Interviewer: The target is acyl carrier protein from Bacillus: MEDSLSKAVLDIISSFDGVNIGSEQVDFNKQLINYGVDSITFIKIIVKIENEFKIEIDDSVLNQNSLSTIQNIVKYLKNNVHEGRI

The starting nanobody is: QVQLQESGGGVVGPGGSLRLACAFSGRTSGIIAVAWFRQTPGEERDFVAAIHLNDGSPSYGDFVEGRFTITRDNAKNTVNLQMNFLKPEDTADYYCAASHSYRSDDSFIYWGQGTQVTVSS

Co-folded model of the target and the binder:
Amino acid sequence: MEDSLSKAVLDIISSFDGVNIGSEQVDFNKQLINYGVDSITFIKIIVKIENEFKIEIDDSVLNQNSLSTIQNIVKYLKNNVHEGRI
Amino acid sequence: QVQLQESGGGVVGPGGSLRLACAFSGRTSGIIAVAWFRQTPGEERDFVAAIHLNDGSPSYGDFVEGRFTITRDNAKNTVNLQMNFLKPEDTADYYCAASHSYRSDDSFIYWGQGTQVTVSS
Repeated sequence: MEDSLSKAVLDIISSFDGVNIGSEQVDFNKQLINYGVDSITFIKIIVKIENEFKIEIDDSVLNQNSLSTIQNIVKYLKNNVHEGRI
Repeated sequence: QVQLQESGGGVVGPGGSLRLACAFSGRTSGIIAVAWFRQTPGEERDFVAAIHLNDGSPSYGDFVEGRFTITRDNAKNTVNLQMNFLKPEDTADYYCAASHSYRSDDSFIYWGQGTQVTVSS
């Protein structure tokens, strides 16, 4: 079962055209490019996450290919979003 | 390793035009896409336009409604945003971002510092 943060991240990612996350069990360790997330869509996803969670992701994170899977994004958010249930 | 610098912002009257440029330097051979976003203070960052550098295919945010054109200038290592028919609502800081890859599954993002556009009412 996914927590509310994982659900929010999945909803954001799947909202973009061309992204093909299936209706079955989702593999959180699969590279986003393999779900149809192209380079422009990835930038849009990152910006939408920053908007929804009211955060600014540090350049050192963005410059290191460290947000390339759903799991990496969820883990980052767990460490960087203030207490308070989403 | 990749640096982006926006330019071309300024003050213009309603209905006017500005041309923004995003210049990239450093390891630019791996840049695969460039996008523009804008932000007003206290507001969310909005998608403006993007271009794939391989084939030049553009995309635009809904609010653009045909008023802006994104193009690549290979000779100058720049991506340009031509903005026409500007409205006071277009007043914002404009930022460019580059998606960069050394291998096909890499996804690096680099941001510029922003350039201010002010459309005086």

Designer: Every structure and outcome here is a computed prediction, with no experiment behind it.

Interviewer: What would you expect A98M+S99W to do to binding?

Designer: Probably weaken it greatly. The binder's S99 rests against the target's S39 and I43, while A98 only grazes I43. The mutant cannot be placed confidently on the target, so crowding by the larger side chains is only a guess.

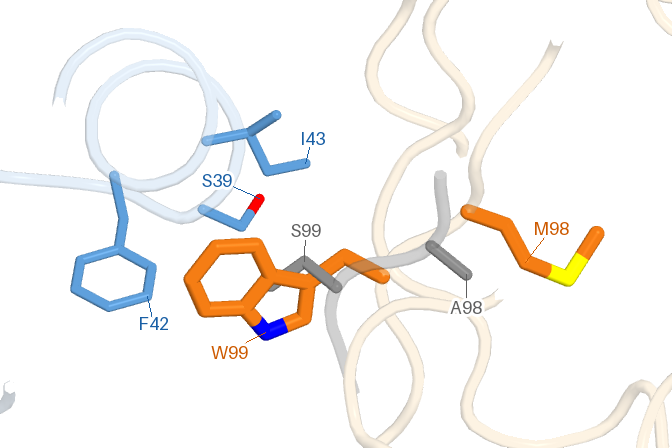
A98M+S99W near target S39, F42 and I43, with old side chains gray, new ones orange and target residues blue. Only one of the repeated predictions is pictured each time, with dashes for its possible hydrogen bonds; the discussion ignores those that don't recur across predictions.

Interviewer: I need a binder at least as good as the parent sequence. Does S99N+Y110W clear that bar?

Designer: No, it is predicted to fall short. It alters both S99 and the binder's Y110, which lies against target N63. Again there is no reliable model of the complex to show why.

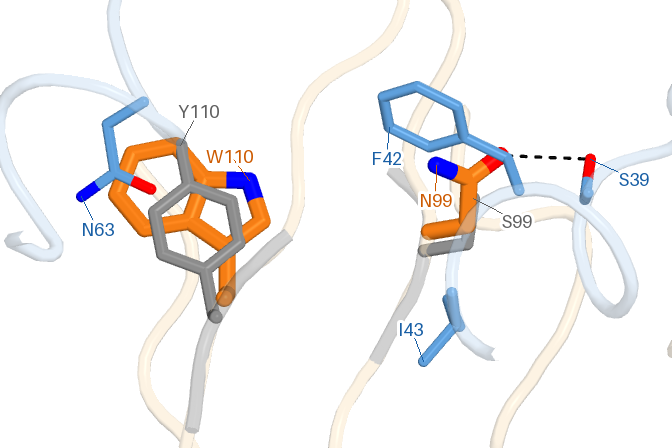
S99N+Y110W near target S39, F42, I43 and N63.

Interviewer: What would you expect from S107F?

Designer: Stronger predicted binding, and this mutant becomes the parent sequence. Serine at this CDR3 position touches target F42 and makes a backbone hydrogen bond to N65. Phenylalanine keeps both and also reaches target I33, D38 and S39, while binder D106 gains contact with N65. The ring plausibly covers a partly hydrophobic patch that serine leaves exposed.

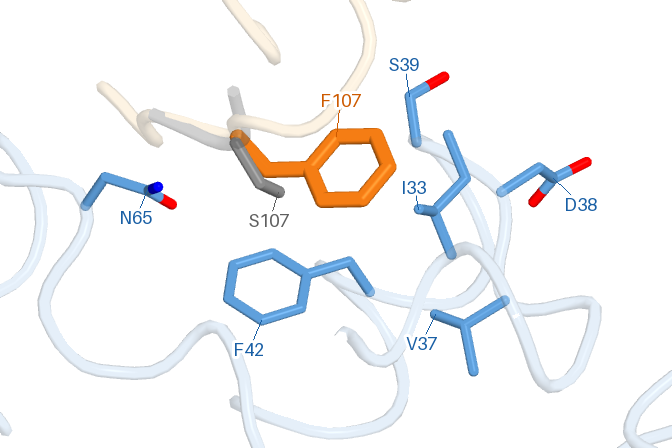
S107F near target I33, D38, S39, F42 and N65.

Interviewer: Any binding penalty from A97G+F108W?

Designer: Yes, a predicted penalty. Tryptophan meets the same target residues as phenylalanine: N63, Q64 and N65. Glycine gives up most of alanine's contact with target I43. That lost hydrophobic packing may matter, though the two mutations cannot be separated.

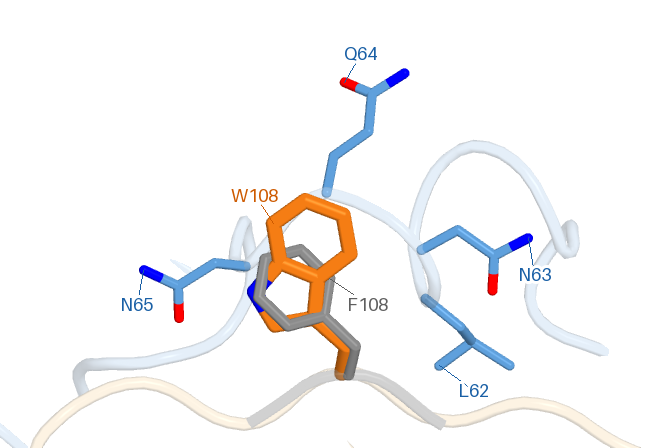
F108W near target L62, N63, Q64 and N65.

Interviewer: Would D106Y+F107L be a stronger or a weaker candidate?

Designer: Weaker, the prediction suggests. Tyrosine keeps aspartate's contact with target N65 and adds a hydrogen bond. Leucine retains target S39 and F42, but loses I33, D38 and the backbone bond to N65. It may lack the ring's reach.

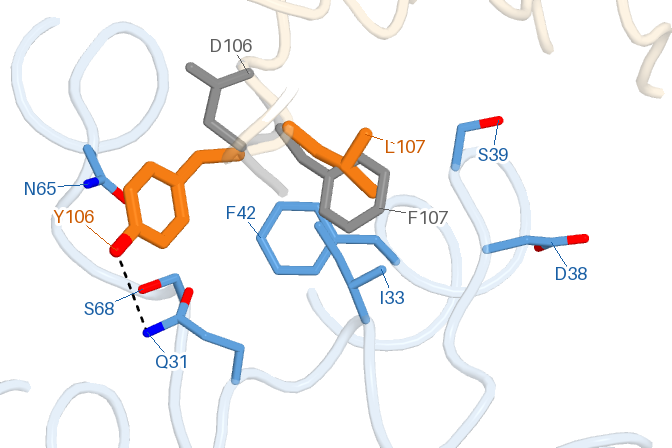
D106Y+F107L near target I33, D38, S39, F42 and N65.

Interviewer: What should Y102E do to binding, if anything?

Designer: It is expected to do little, so the parent sequence stays. Neither residue holds a steady contact with the target, which may explain why the charge is tolerated. Binder D105 picks up target Q31 without evident benefit.

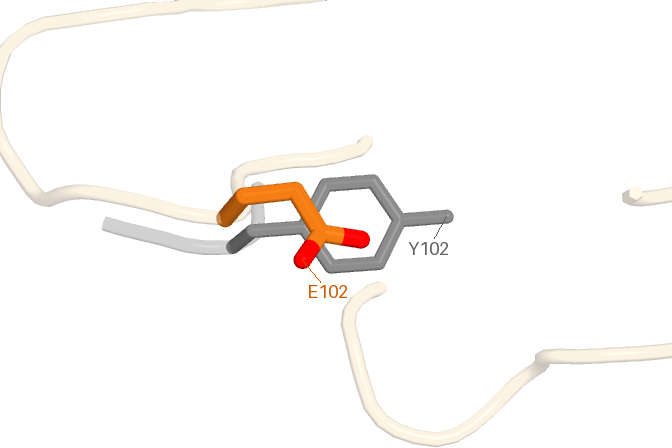
Y102E, with no target residue close enough to draw.

Interviewer: Does S99V+F108L at least match the parent sequence?

Designer: Yes, it is predicted to surpass it, and both mutations carry forward. Valine touches target S39 and I43 as serine does, but its methyl groups may suit the nonpolar I43 better. Leucine keeps target N63 and lets go of Q64 and N65. Elsewhere, binder D105 gains target Q31 and binder F37 loses target K44. Neither mutation can take sole credit.

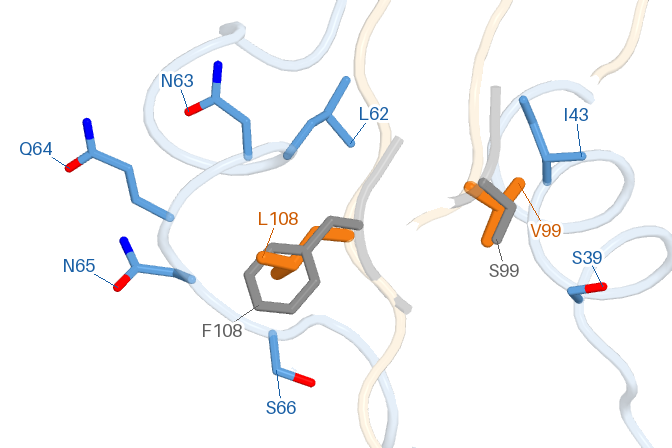
S99V+F108L near target S39, I43, N63, Q64 and N65.

Interviewer: What would you expect if H52G+I109A were applied?

Designer: Expect weaker binding. The binder's I109 nestles among target F42, I43, I46 and L62, a hydrophobic cluster. Alanine keeps only the hydrogen bond between its backbone and that of L62. Glycine also loses most of histidine's contact with target I40. Both mutations strip away packing, and a contact gained between binder A97 and target I43 apparently cannot compensate.

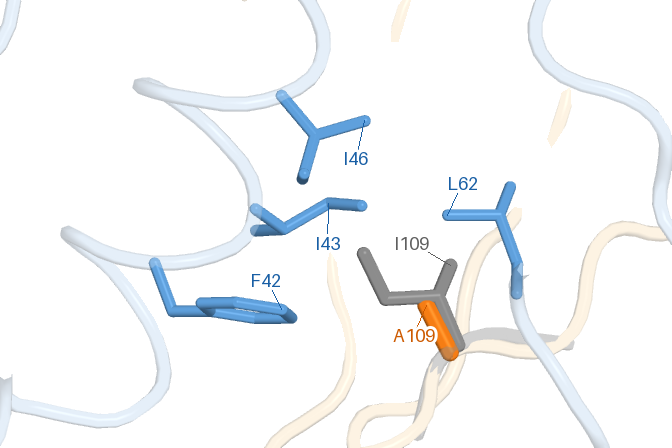
I109A near target F42, I43, I46 and L62.

Interviewer: Is there a penalty for A33T+I109F?

Designer: Yes, a large one is predicted. Phenylalanine still touches the hydrophobic cluster, but the backbone bond to target L62 disappears, perhaps because the ring pushes the loop away. Threonine trades alanine's packing against target I40 for a hydrogen bond to S39, which could also contribute.

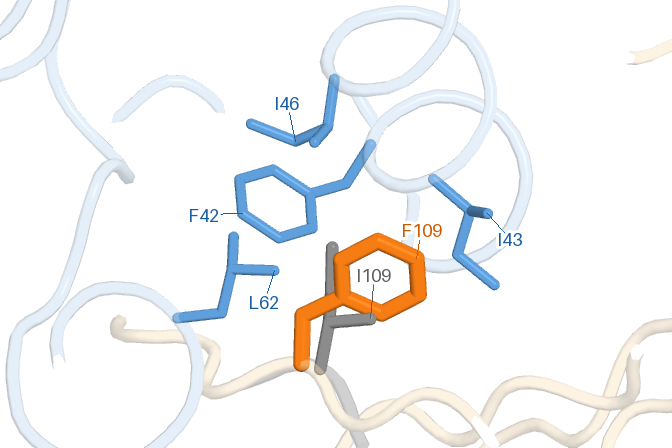
I109F near target F42, I43, I46 and L62.

Interviewer: Is I51M stronger or weaker?

Designer: Neither; it is modelled as equivalent and is not kept. Both side chains merely brush target I40, so there seems little to gain or lose.

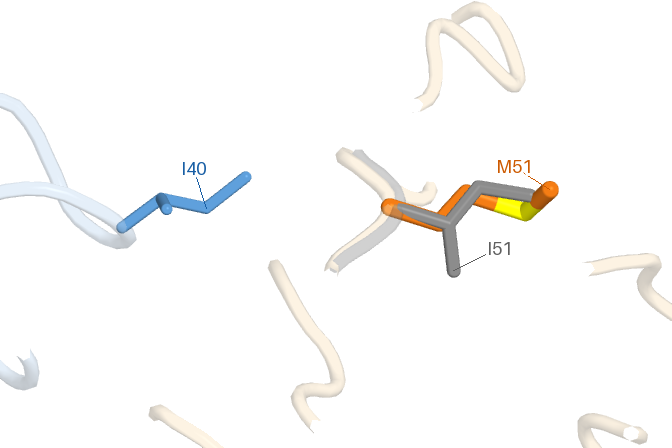
I51M near target I40.

Interviewer: How would you expect D106L to affect binding?

Designer: Hardly at all, by prediction, so aspartate stays. In the current parent sequence it lies against target S66, whereas leucine lies against N65, and binder D105 loses target Q31. This polar edge seems to tolerate either side chain.

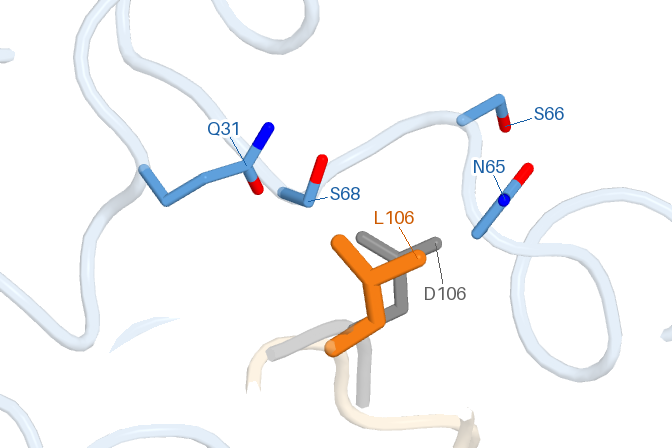
D106L near target Q31, N65, S66 and S68.

Interviewer: Is H52N at least as good as the parent sequence?

Designer: Yes, it is predicted to match it, though it doesn't replace it. Asparagine only skims target I40, where histidine sits snugly, suggesting that this contact contributes little.

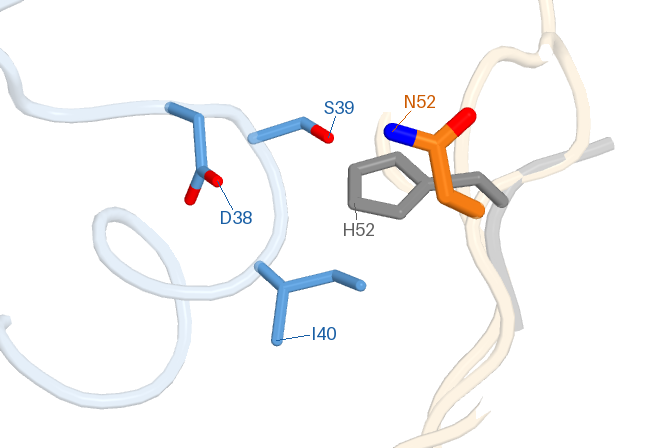
H52N near target D38, S39 and I40.

Interviewer: And what would you expect from T28I+H52N?

Designer: Expect roughly unchanged binding, and neither mutation is kept. Binder position 28 has no lasting target contact as threonine or isoleucine, and asparagine again loosens the contact with target I40.

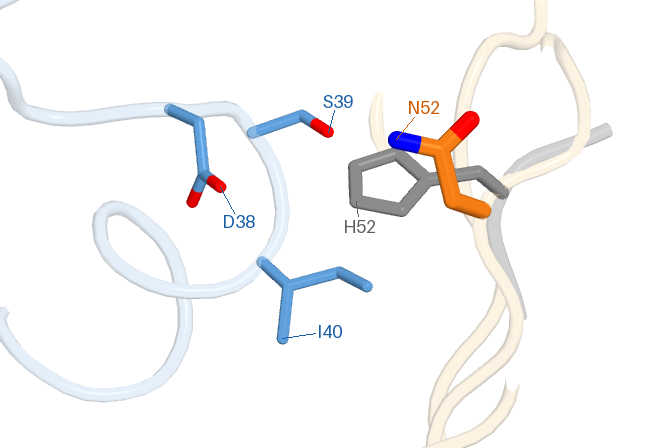
H52N beside target D38, S39 and I40.

Interviewer: Any penalty from V99T+Y110N?

Designer: Yes, predicted binding weakens. Threonine keeps valine's contacts with target S39 and I43 but swaps a methyl for a hydroxyl. Asparagine nearly loses tyrosine's contact with target N63. Either added polarity or lost packing could be responsible, even though binder F37 regains target K44.

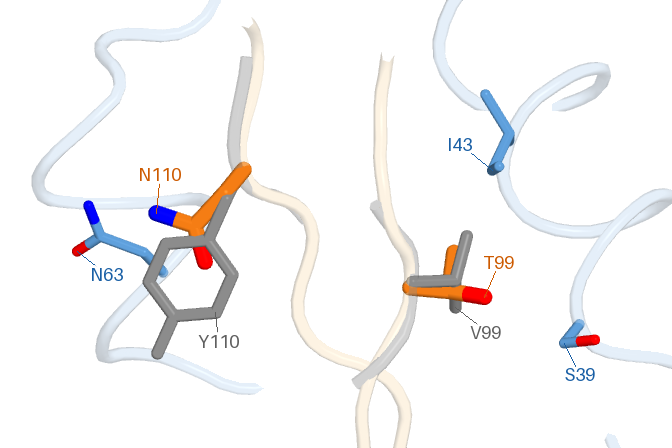
V99T+Y110N near target S39, I43 and N63.

Interviewer: Would V99S+I109Y be stronger or weaker?

Designer: Much weaker, as modelled. Serine replaces valine's packing with a hydrogen bond to target S39. Tyrosine touches target S39, F42 and I43 but loses I46 and L62, and its backbone bond goes to N63 instead of L62. Binder I32, D105 and F107 also lose target S39, Q31 and D38, respectively, which suggests a broadly disturbed fit.

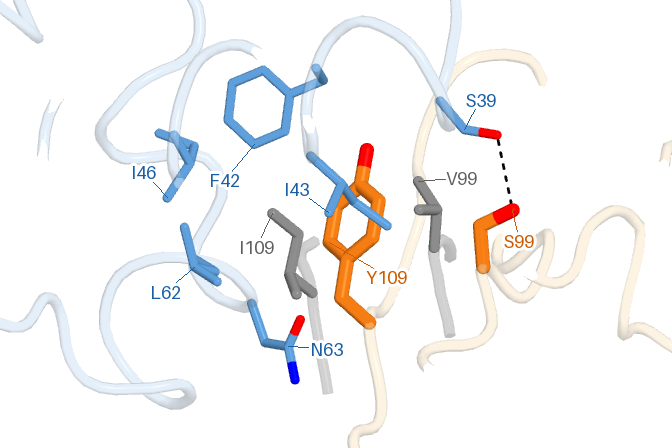
V99S+I109Y near target S39, F42, I43, I46, L62 and N63.

Interviewer: What would you expect Y102E+L108G to do?

Designer: It is predicted to strengthen binding, and both mutations join the parent sequence. Glutamate now grazes target N65. Glycine gives up leucine's contact with target N63 and only brushes L62 and N65, while binder H100 gains a hydrogen bond to N65. Glycine may let the loop settle differently. The neutral result for Y102E alone points that way, but comes from an earlier parent sequence.

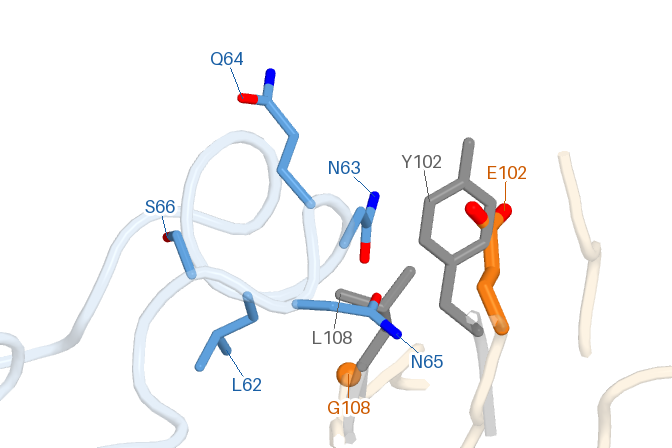
Y102E+L108G near target L62, N63, Q64, N65 and S66.

Interviewer: Does F107I clear the bar set by this parent sequence?

Designer: No, it is predicted to fall far short. Phenylalanine here spans target I33, V37, D38, S39 and F42, with a backbone bond to S68. Isoleucine keeps only F42, and its backbone bonds to N65 instead. Binder H100 and D106 lose their hydrogen bonds to N65, although D105 gains one through its backbone. Hydrophobicity alone apparently cannot replace the broad, flat ring.

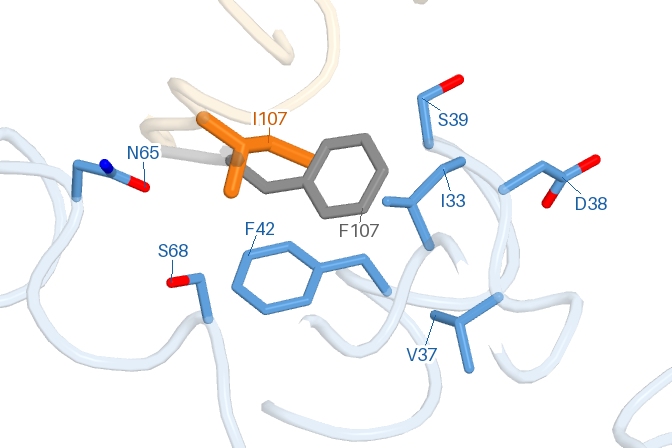
F107I near target I33, V37, D38, S39, F42, N65 and S68.

Interviewer: Which design is best overall?

Designer: The one carrying S99V+Y102E+S107F+F108G, predicted to bind far better than the start, with a confidently modelled interface: QVQLQESGGGVVGPGGSLRLACAFSGRTSGIIAVAWFRQTPGEERDFVAAIHLNDGSPSYGDFVEGRFTITRDNAKNTVNLQMNFLKPEDTADYYCAAVHSERSDDFGIYWGQGTQVTVSS

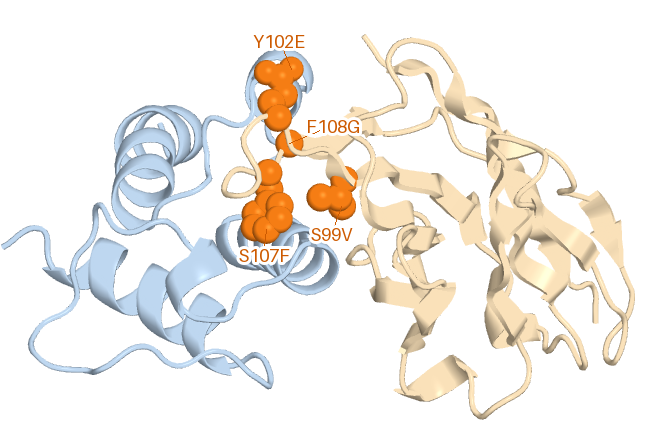
The final complex, with the target pale blue, the binder pale orange and side chains that differ from the start as orange spheres.

Interviewer: What does this target want from a binder?

Designer: The predictions favor a CDR3 that fits the hydrophobic surface around target F42 and I43. The clearest preference is for phenylalanine at binder position 107. Paired mutations also point to isoleucine at 109, with its backbone bond to target L62, a small nonpolar valine at 99, and little bulk at 108. Around these, binder H100 and D106 hydrogen-bond to target N65, binder Y110 meets target N63, and framework F37 and W111 cover target I43 and V47.

The substitutions at binder positions 28 and 51 make little predicted difference, as do H52N and D106L. The predictions disfavor aliphatic replacements at 107, and mutants that shrink 109, make it aromatic, or put bulky or polar side chains at 99.